# Substitutions in a minibinder against a halobacterial output domain-containing protein

The surface covered by the binder joined an exposed β-strand edge to a neighbouring helical patch, where hydrophobic side chains lay among acidic residues and histidines. It belonged to our target, a halobacterial output domain-containing protein. Every structure here was computed, and every binding outcome was inferred from those models rather than measured.

The target sequence: MPSPDDSHGPDNERYVSTFDPDAGERASVAVVTAVEAVSQTDSLELPPLHDVVDPDALDSLVEHARRSGEAGQHELWFTYAGFEVGVRSDGRVLIGESTVANPNPE

The starting minibinder, 89 residues long: PYRLLRRFERAILRNLSKNGNKVEILEAYYVEDPYPGSLTFDFYFKLNTDYGSIRIYIIGGDMRIYVNAKVTKELLDALIEVIDIFEPQ

Here is the predicted structure of the unmutated complex.
């Protein structure tokens, strides 16, 4: 079990999964699989990923960022199937609330 | 850090404005990283584009990009170029 400390990296409070680009696993497939798991919805019943993000371009961006990865980790966040989905260049898919200074009702 | 903010601003505009896409930077600022012993700055950009709203955070060596819009191939290709500006070579 990961450490239960009260860290302030809560962008993964809901769900984190991994994929291995070196083994040929695609970020786009990992996104759909993660949303299936979190939503308990069959992938055939989910909206097509292509409606919100170009899957091949997403895979290319992740691969590019991974090959450049000596400098740091990069994340792309978007909304898919009603979830905030983040894809990290280190081979992680994050599903949860990404807190940016966007929703500000105050 | 102001020079770097302006460098990021220009790179964002240049790369995201390709193909006739209109880009407006609504917010661009930096803040000192609050962690003890840090001498780094975090950068924040809020953009309005023809693709939709985009936010970019540069935190230490990490870039986080939030897209509230359709993530097209053209947008992702442009974001690759923005990432490359952040990667020192």
């Amino acid at each position: 079990m990961p450490s239960p400390d009260d860290s302030h990296g809560p962008d993964n409070e809901r769900y984190v999964s991994t994929f291995d680009p070196d083994a040929g696993e695609r970020a786009s497939v990992a996104v759909v699989t993660a949303v299936e798991a979190v939503s308990q919805t069959d992938s055939l019943e989910l909206p097509p990923l292509h409606d919100v993000v170009d899957p091949d371009a997403l895979d290319s961006l992740v691969e590019h960022a991974r090959r450049s990865g000596e400098a740091g980790q990069h994340e792309l966040w978007f909304t898919y199937a009603g979830f905030e989905v983040g894809v990290r260049s280190d081979g992680r898919v994050l599903i949860g609330e990404s807190t940016v200074a966007n929703p500000n009702p105050e | 850090p102001y020079r770097l903010l302006r460098r990021f601003e220009r790179a964002i505009l240049r790369n995201l404005s390709k193909n006739g896409n209109k880009v407006e930077i609504l917010e661009a600022y930096y803040v000192e990283d609050p962690y003890p012993g840090s001498l780094t700055f975090d950068f924040y950009f809020k953009l309005n584009t023809d693709y939709g709203s985009i936010r970019i955070y540069i935190i230490g060596g990490d870039m986080r990009i939030y897209v509230n819009a359709k993530v097209t191939k053209e947008l992702l290709d442009a974001l690759i170029e923005v990432i490359d500006i952040f990667e020192p070579q």

The binder's fourth strand paired with the target's backbone at Gln73, Glu75 and Trp77, while its second helix lay across the target's Ala57, Leu58, Leu61 and His64. Each step made one substitution in the best design so far, the incumbent, and was judged against it.

## D42E

With D42E, the modelled complex seemed more tightly bound, and the variant became the incumbent. Neither Asp42 nor the longer Glu42, in the binder's second strand, kept a lasting contact with the target, and binder Ile83 lost touch with target Leu61. The contacts did not explain the gain.

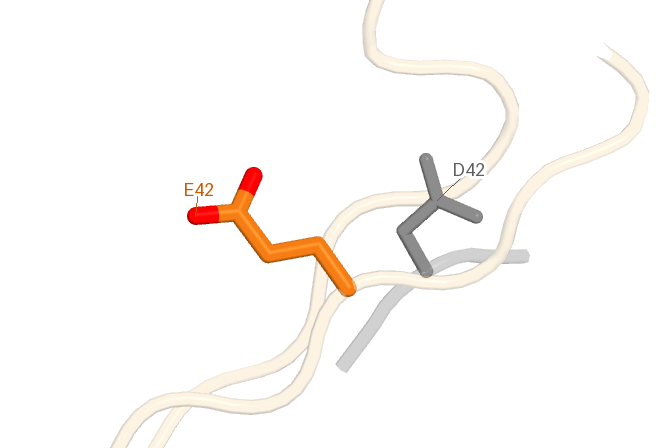
D42E with the old binder laid onto the new pose, the old side chain gray and the new one orange; target residues, blue in close-ups, were too distant to draw. Each close-up shows one of several predicted models, with close polar atoms joined by dashes; the text counts only contacts that most of the models share.

## V71L

Binding-wise, the V71L variant was predicted to be essentially unchanged, so Val71 stayed. In this binder loop, both residues made backbone hydrogen bonds with the target's Val52 and Asp54 and nestled against its Val53 and Phe78. The site apparently had room for a slightly larger aliphatic group.

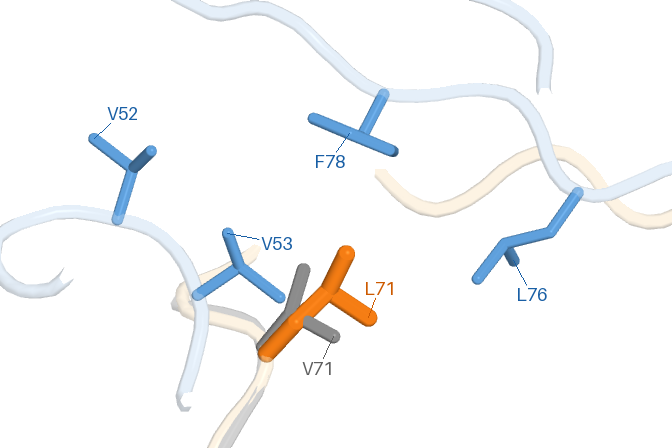
V71L with target Val52, Val53, Leu76 and Phe78.

## S38H

Incorporating S38H was not expected to alter affinity appreciably, and the incumbent stood. Neither serine nor histidine at this position in the binder's second strand engaged the target consistently.

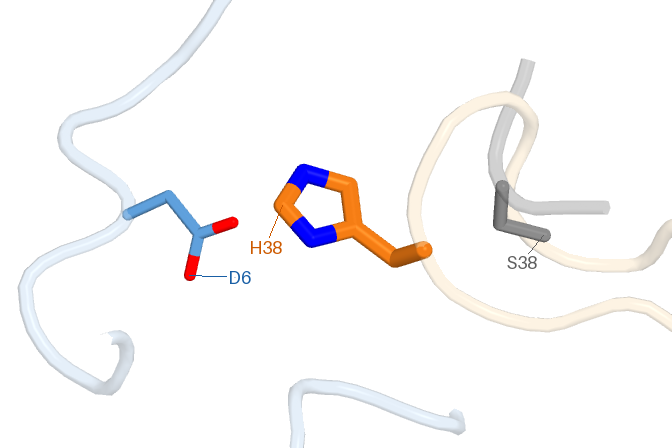
S38H with target Asp6, the old binder laid onto the new pose.

## L79F

Here L79F kept predicted binding about steady. Leu79, in the binder's second helix, touched target Leu61, and phenylalanine also reached target Leu76. The wider hydrophobic contact brought no clear benefit, so leucine remained.

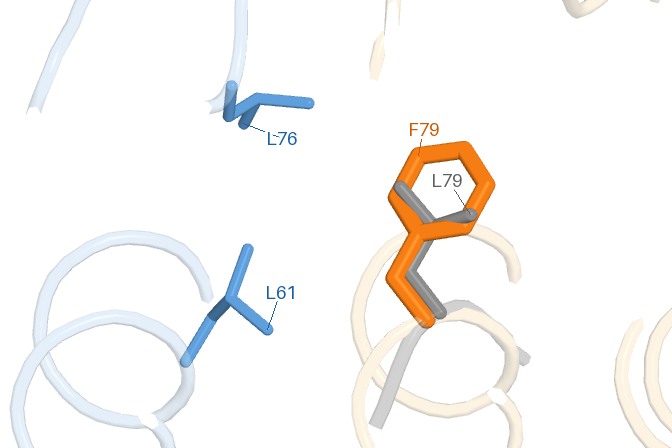
L79F with target Leu61 and Leu76.

## K73D

With K73D, the binder's computed hold on the target loosened greatly, and the substitution was rejected. Lys73, in the binder's second helix, had rested on target Ala57. Aspartate instead lay against target Asp54, bringing like charges together, and binder Leu76 lost contact with target Leu58. Repulsion may have unsettled this end of the helix.

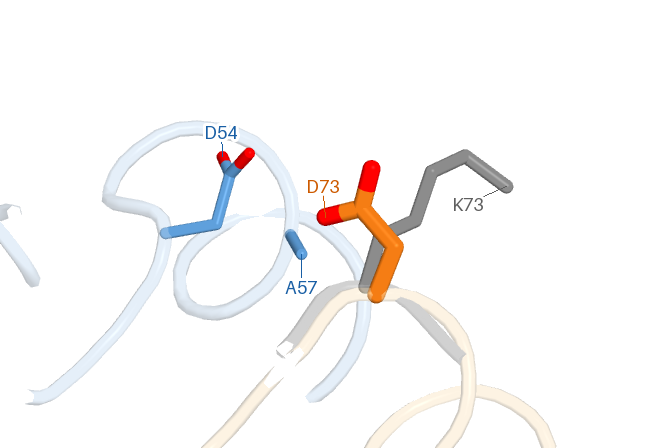
K73D with target Asp54 and Ala57.

## R64F

With R64F, the modelled complex seemed about as tightly bound, and Arg64 was retained. In the binder's fourth strand, phenylalanine gave up arginine's salt bridge to target Glu75 but still touched that residue and added target Val100. Target His74 gained contact with binder Ile83, while losing binder Phe86 and a hydrogen bond from the backbone of binder Met63. Gains and losses may have cancelled.

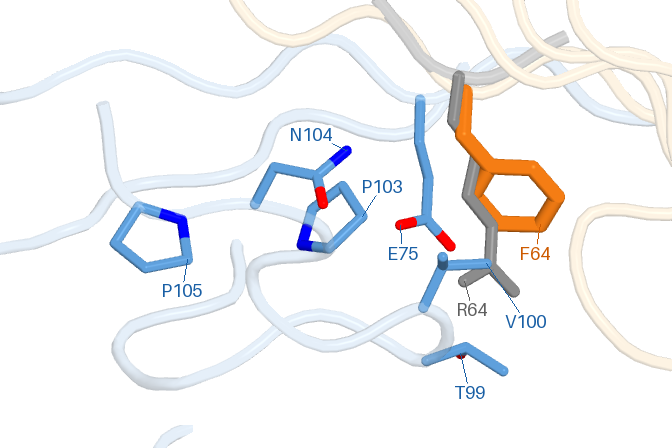
R64F with target Glu75, Thr99, Val100, Pro103, Asn104 and Pro105.

## V71Y

Binding-wise, the V71Y variant was predicted to be severely impaired, and it was discarded. Tyrosine kept valine's contacts in the binder loop, reached target Leu76 and hydrogen-bonded to the backbone of target Trp77. Elsewhere, though, the binder's Lys73 and Leu76 parted from the target's Ala57 and Leu58, respectively, and binder Met63 lost its backbone hydrogen bond to target His74. Since leucine had been tolerated, the bulkier, polar-tipped ring probably fitted only at the expense of the surrounding interface.

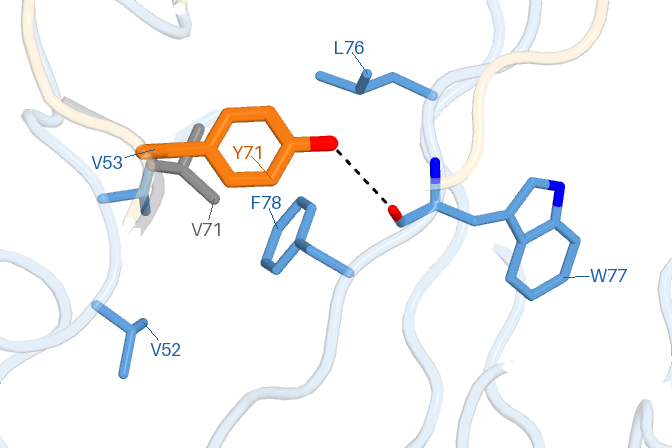
V71Y with target Val52, Val53, Leu76, Trp77 and Phe78.

## Y57R

Incorporating Y57R was expected to reduce affinity, so Tyr57 stayed. From the binder's third strand, the tyrosine had leaned against Pro103 in the target's tail, whereas arginine found no stable partner. Aromatic rings often stack well on proline, and losing that contact plausibly caused the decline.

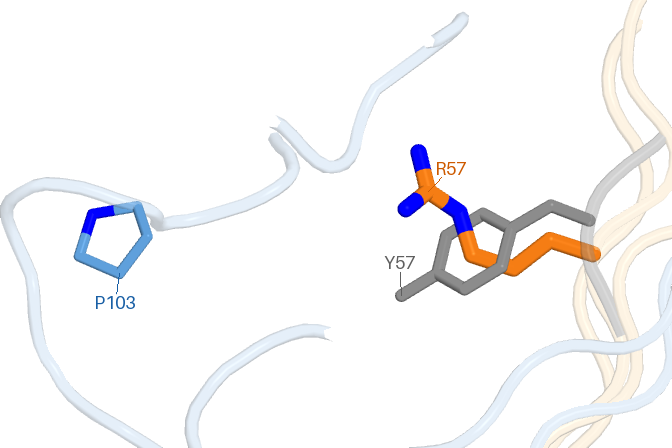
Y57R with target Pro103.

## V67T

Here V67T kept computed binding roughly level and was not adopted. This residue in the binder's fourth strand paired with target Trp77 through its backbone, which threonine did too. Binder Met63 lost its backbone hydrogen bond to target His74, binder Arg64 its salt bridge to target Glu75, and binder Leu79 its contact with target Leu61, all without evident cost.

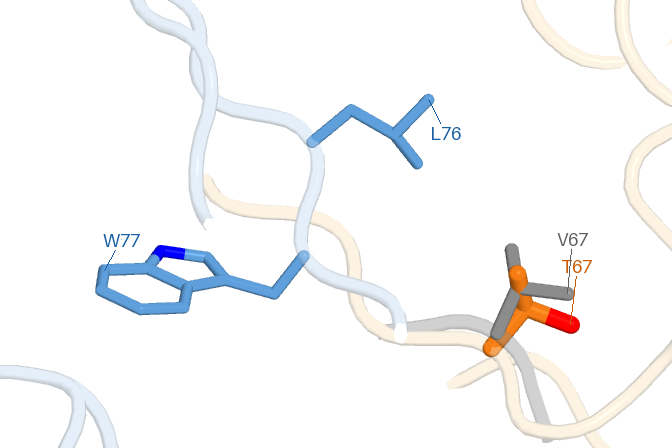
V67T with target Leu76 and Trp77.

## E87Q

With E87Q, the binder's predicted hold was about the same, and the incumbent remained. Glu87, in the loop after the binder's second helix, hydrogen-bonded to target His74. Glutamine kept that bond and also settled against the histidine, suggesting that the negative charge was dispensable.

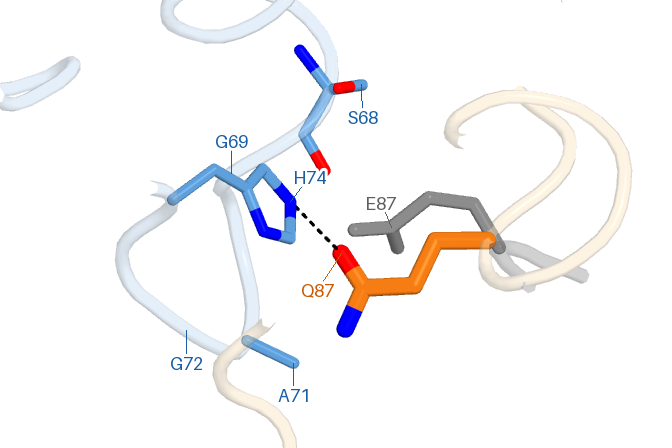
E87Q with target Ser68, Gly69, Ala71, Gly72 and His74.

## I80Q

With I80Q, the modelled complex seemed about as tightly bound, so Ile80 was kept. Glutamine preserved the contacts from the binder's second helix to the target's Leu61 and His64, and added a hydrogen bond to target Ser60. That bond perhaps only repaid the cost of taking a polar group out of water.

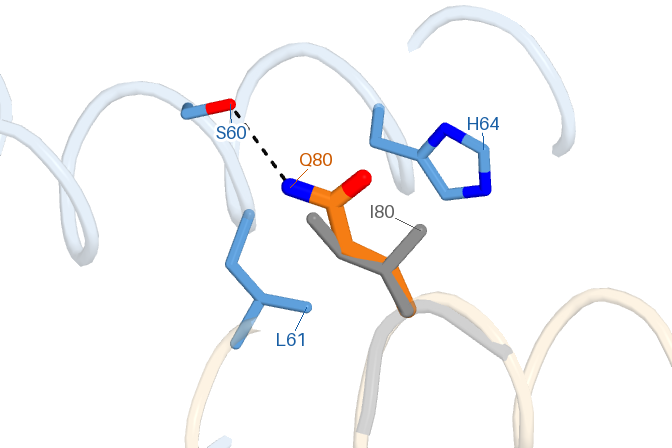
I80Q with target Ser60, Leu61 and His64.

## E87L

Binding-wise, the E87L variant was computed to be much the same and was set aside. Leucine exchanged the binder loop's hydrogen bond to target His74 for nonpolar contact with it. Together with the glutamine result, this suggested that either kind of interaction would serve.

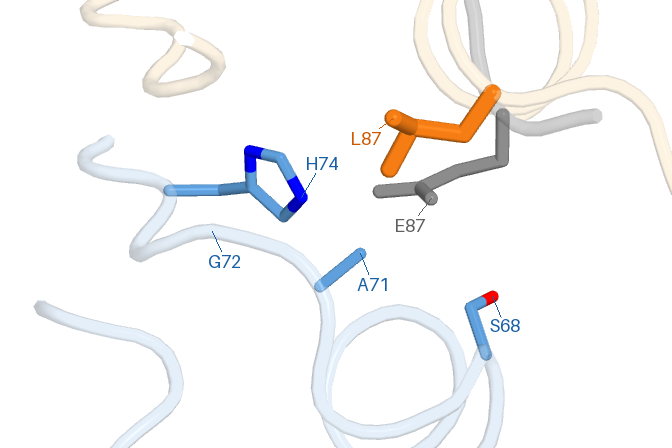
E87L with target Ser68, Ala71, Gly72 and His74.

## M63A

Incorporating M63A was predicted to leave affinity about where it was, and Met63 stayed. In the binder's fourth strand, alanine lost methionine's packing against target His74 and its backbone pairing with target Gln73. Its backbone still bonded to the target's His74 and Glu75, so the long side chain appeared inessential.

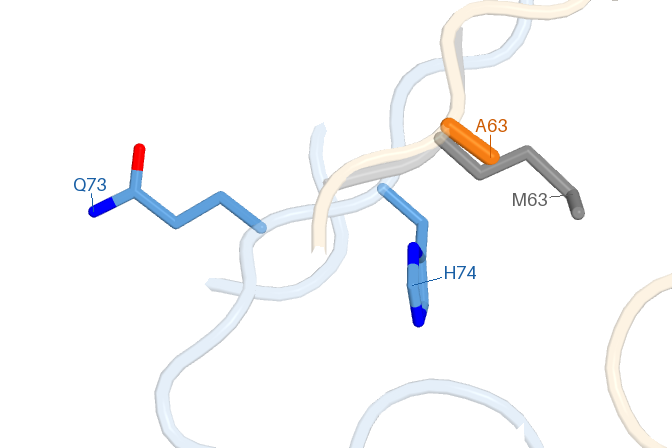
M63A with target Gln73 and His74.

## I59M

Here I59M kept modelled binding more or less steady, leaving the incumbent in place. Neither isoleucine nor the more flexible methionine, in the binder's third strand, made a persistent contact with the target.

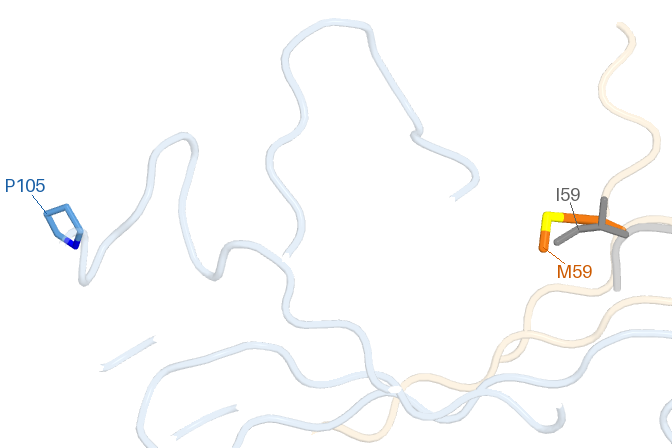
I59M with target Pro105.

## Y35T

With Y35T, the binder's computed hold was effectively unchanged, so Tyr35 remained. Neither residue in this binder loop reliably touched the target in this comparison. Target His74 gained contact with binder Ile83 and lost its hydrogen bond to binder Glu87, with no clear net effect.

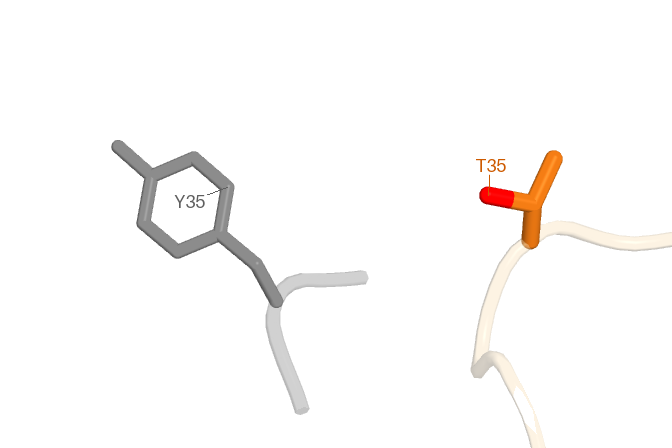
Y35T with the old binder laid onto the new pose and no target residue near enough to draw.

## Y57A

With Y57A, the modelled complex seemed more loosely bound, and the variant was dropped. Alanine removed the contact between the binder's third strand and target Pro103. Binder Asp84 gained contact with target His64, but the binder's Leu79 and Phe86 separated from the target's Leu61 and His74, respectively. A small residue and a long, charged one had now both fared worse, pointing to the missing tyrosine ring as the likely cause.

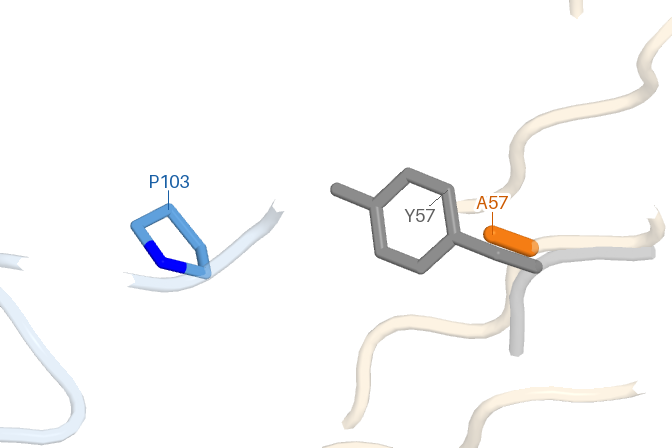
Y57A with target Pro103.

## D62S

Binding-wise, the D62S variant was predicted to be improved, and it became the incumbent, carrying D42E along. In the binder's fourth strand, Asp62 and Ser62 both touched target Gln73 and hydrogen-bonded to its backbone, so the contacts alone did not explain the gain. One possibility was that serine did the same job without bringing a negative charge to an acidic target.

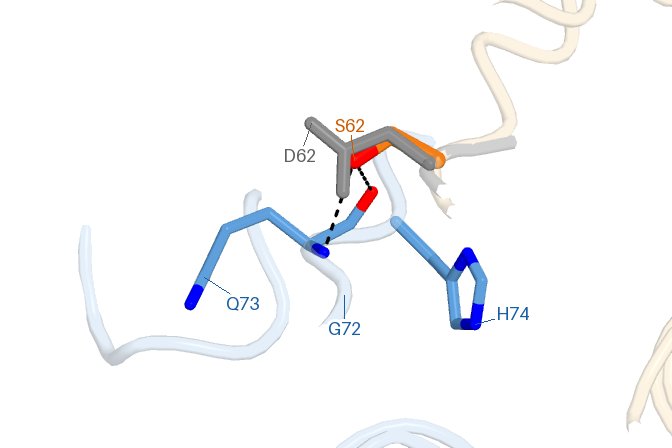
D62S with target Gly72, Gln73 and His74.

## Y44F

Incorporating Y44F was not expected to shift affinity noticeably, and Tyr44 was kept. The substitution removed a hydroxyl from the binder's second strand, at a position with no sustained target contact before or after.

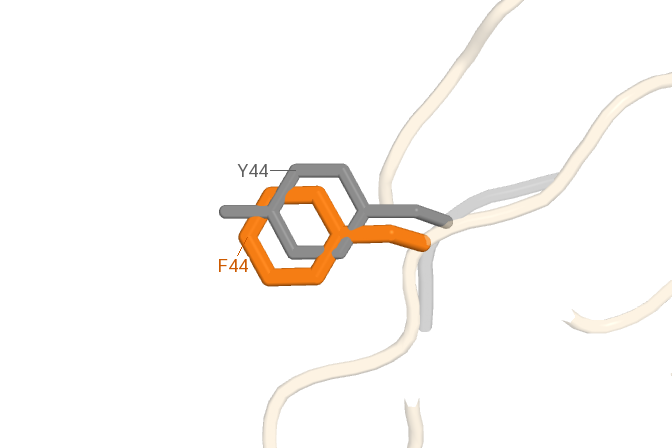
Y44F, with no target residue near enough to draw.

## D42E+D62S

The best design overall carried D42E+D62S. It was predicted to bind far better than the starting design, and its interface was modelled with confidence.

Its sequence: PYRLLRRFERAILRNLSKNGNKVEILEAYYVEDPYPGSLTFEFYFKLNTDYGSIRIYIIGGSMRIYVNAKVTKELLDALIEVIDIFEPQ

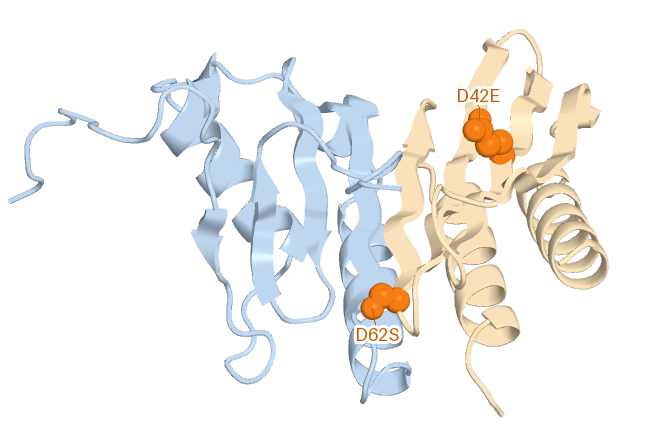
The whole final complex, with the target pale blue, the binder pale orange and the D42E+D62S side chains as orange spheres.

So what did this target want? The predictions favored a binder whose residues 63, 65 and 67 paired through their backbones with the target's Gln73, Glu75 and Trp77. That strand tolerated the side-chain changes tried at 63, 64 and 67, and did better with neutral serine than with aspartate at 62. Beside it, the binder's Leu76, Leu79 and Ile80 covered the patch around target Leu61, although phenylalanine at 79 or glutamine at 80 served about as well. Binder position 87 could meet target His74 with a charged, polar or nonpolar side chain.

The predictions also favored a modest aliphatic residue at binder position 71, lysine over aspartate at 73 and, for unexplained reasons, glutamate at 42. They favored keeping binder Tyr57 too, though its contact with target Pro103 did not persist in the final model. The changes to avoid were a negative charge beside target Asp54, a bulky tyrosine at binder position 71 and loss of the aromatic ring at binder position 57.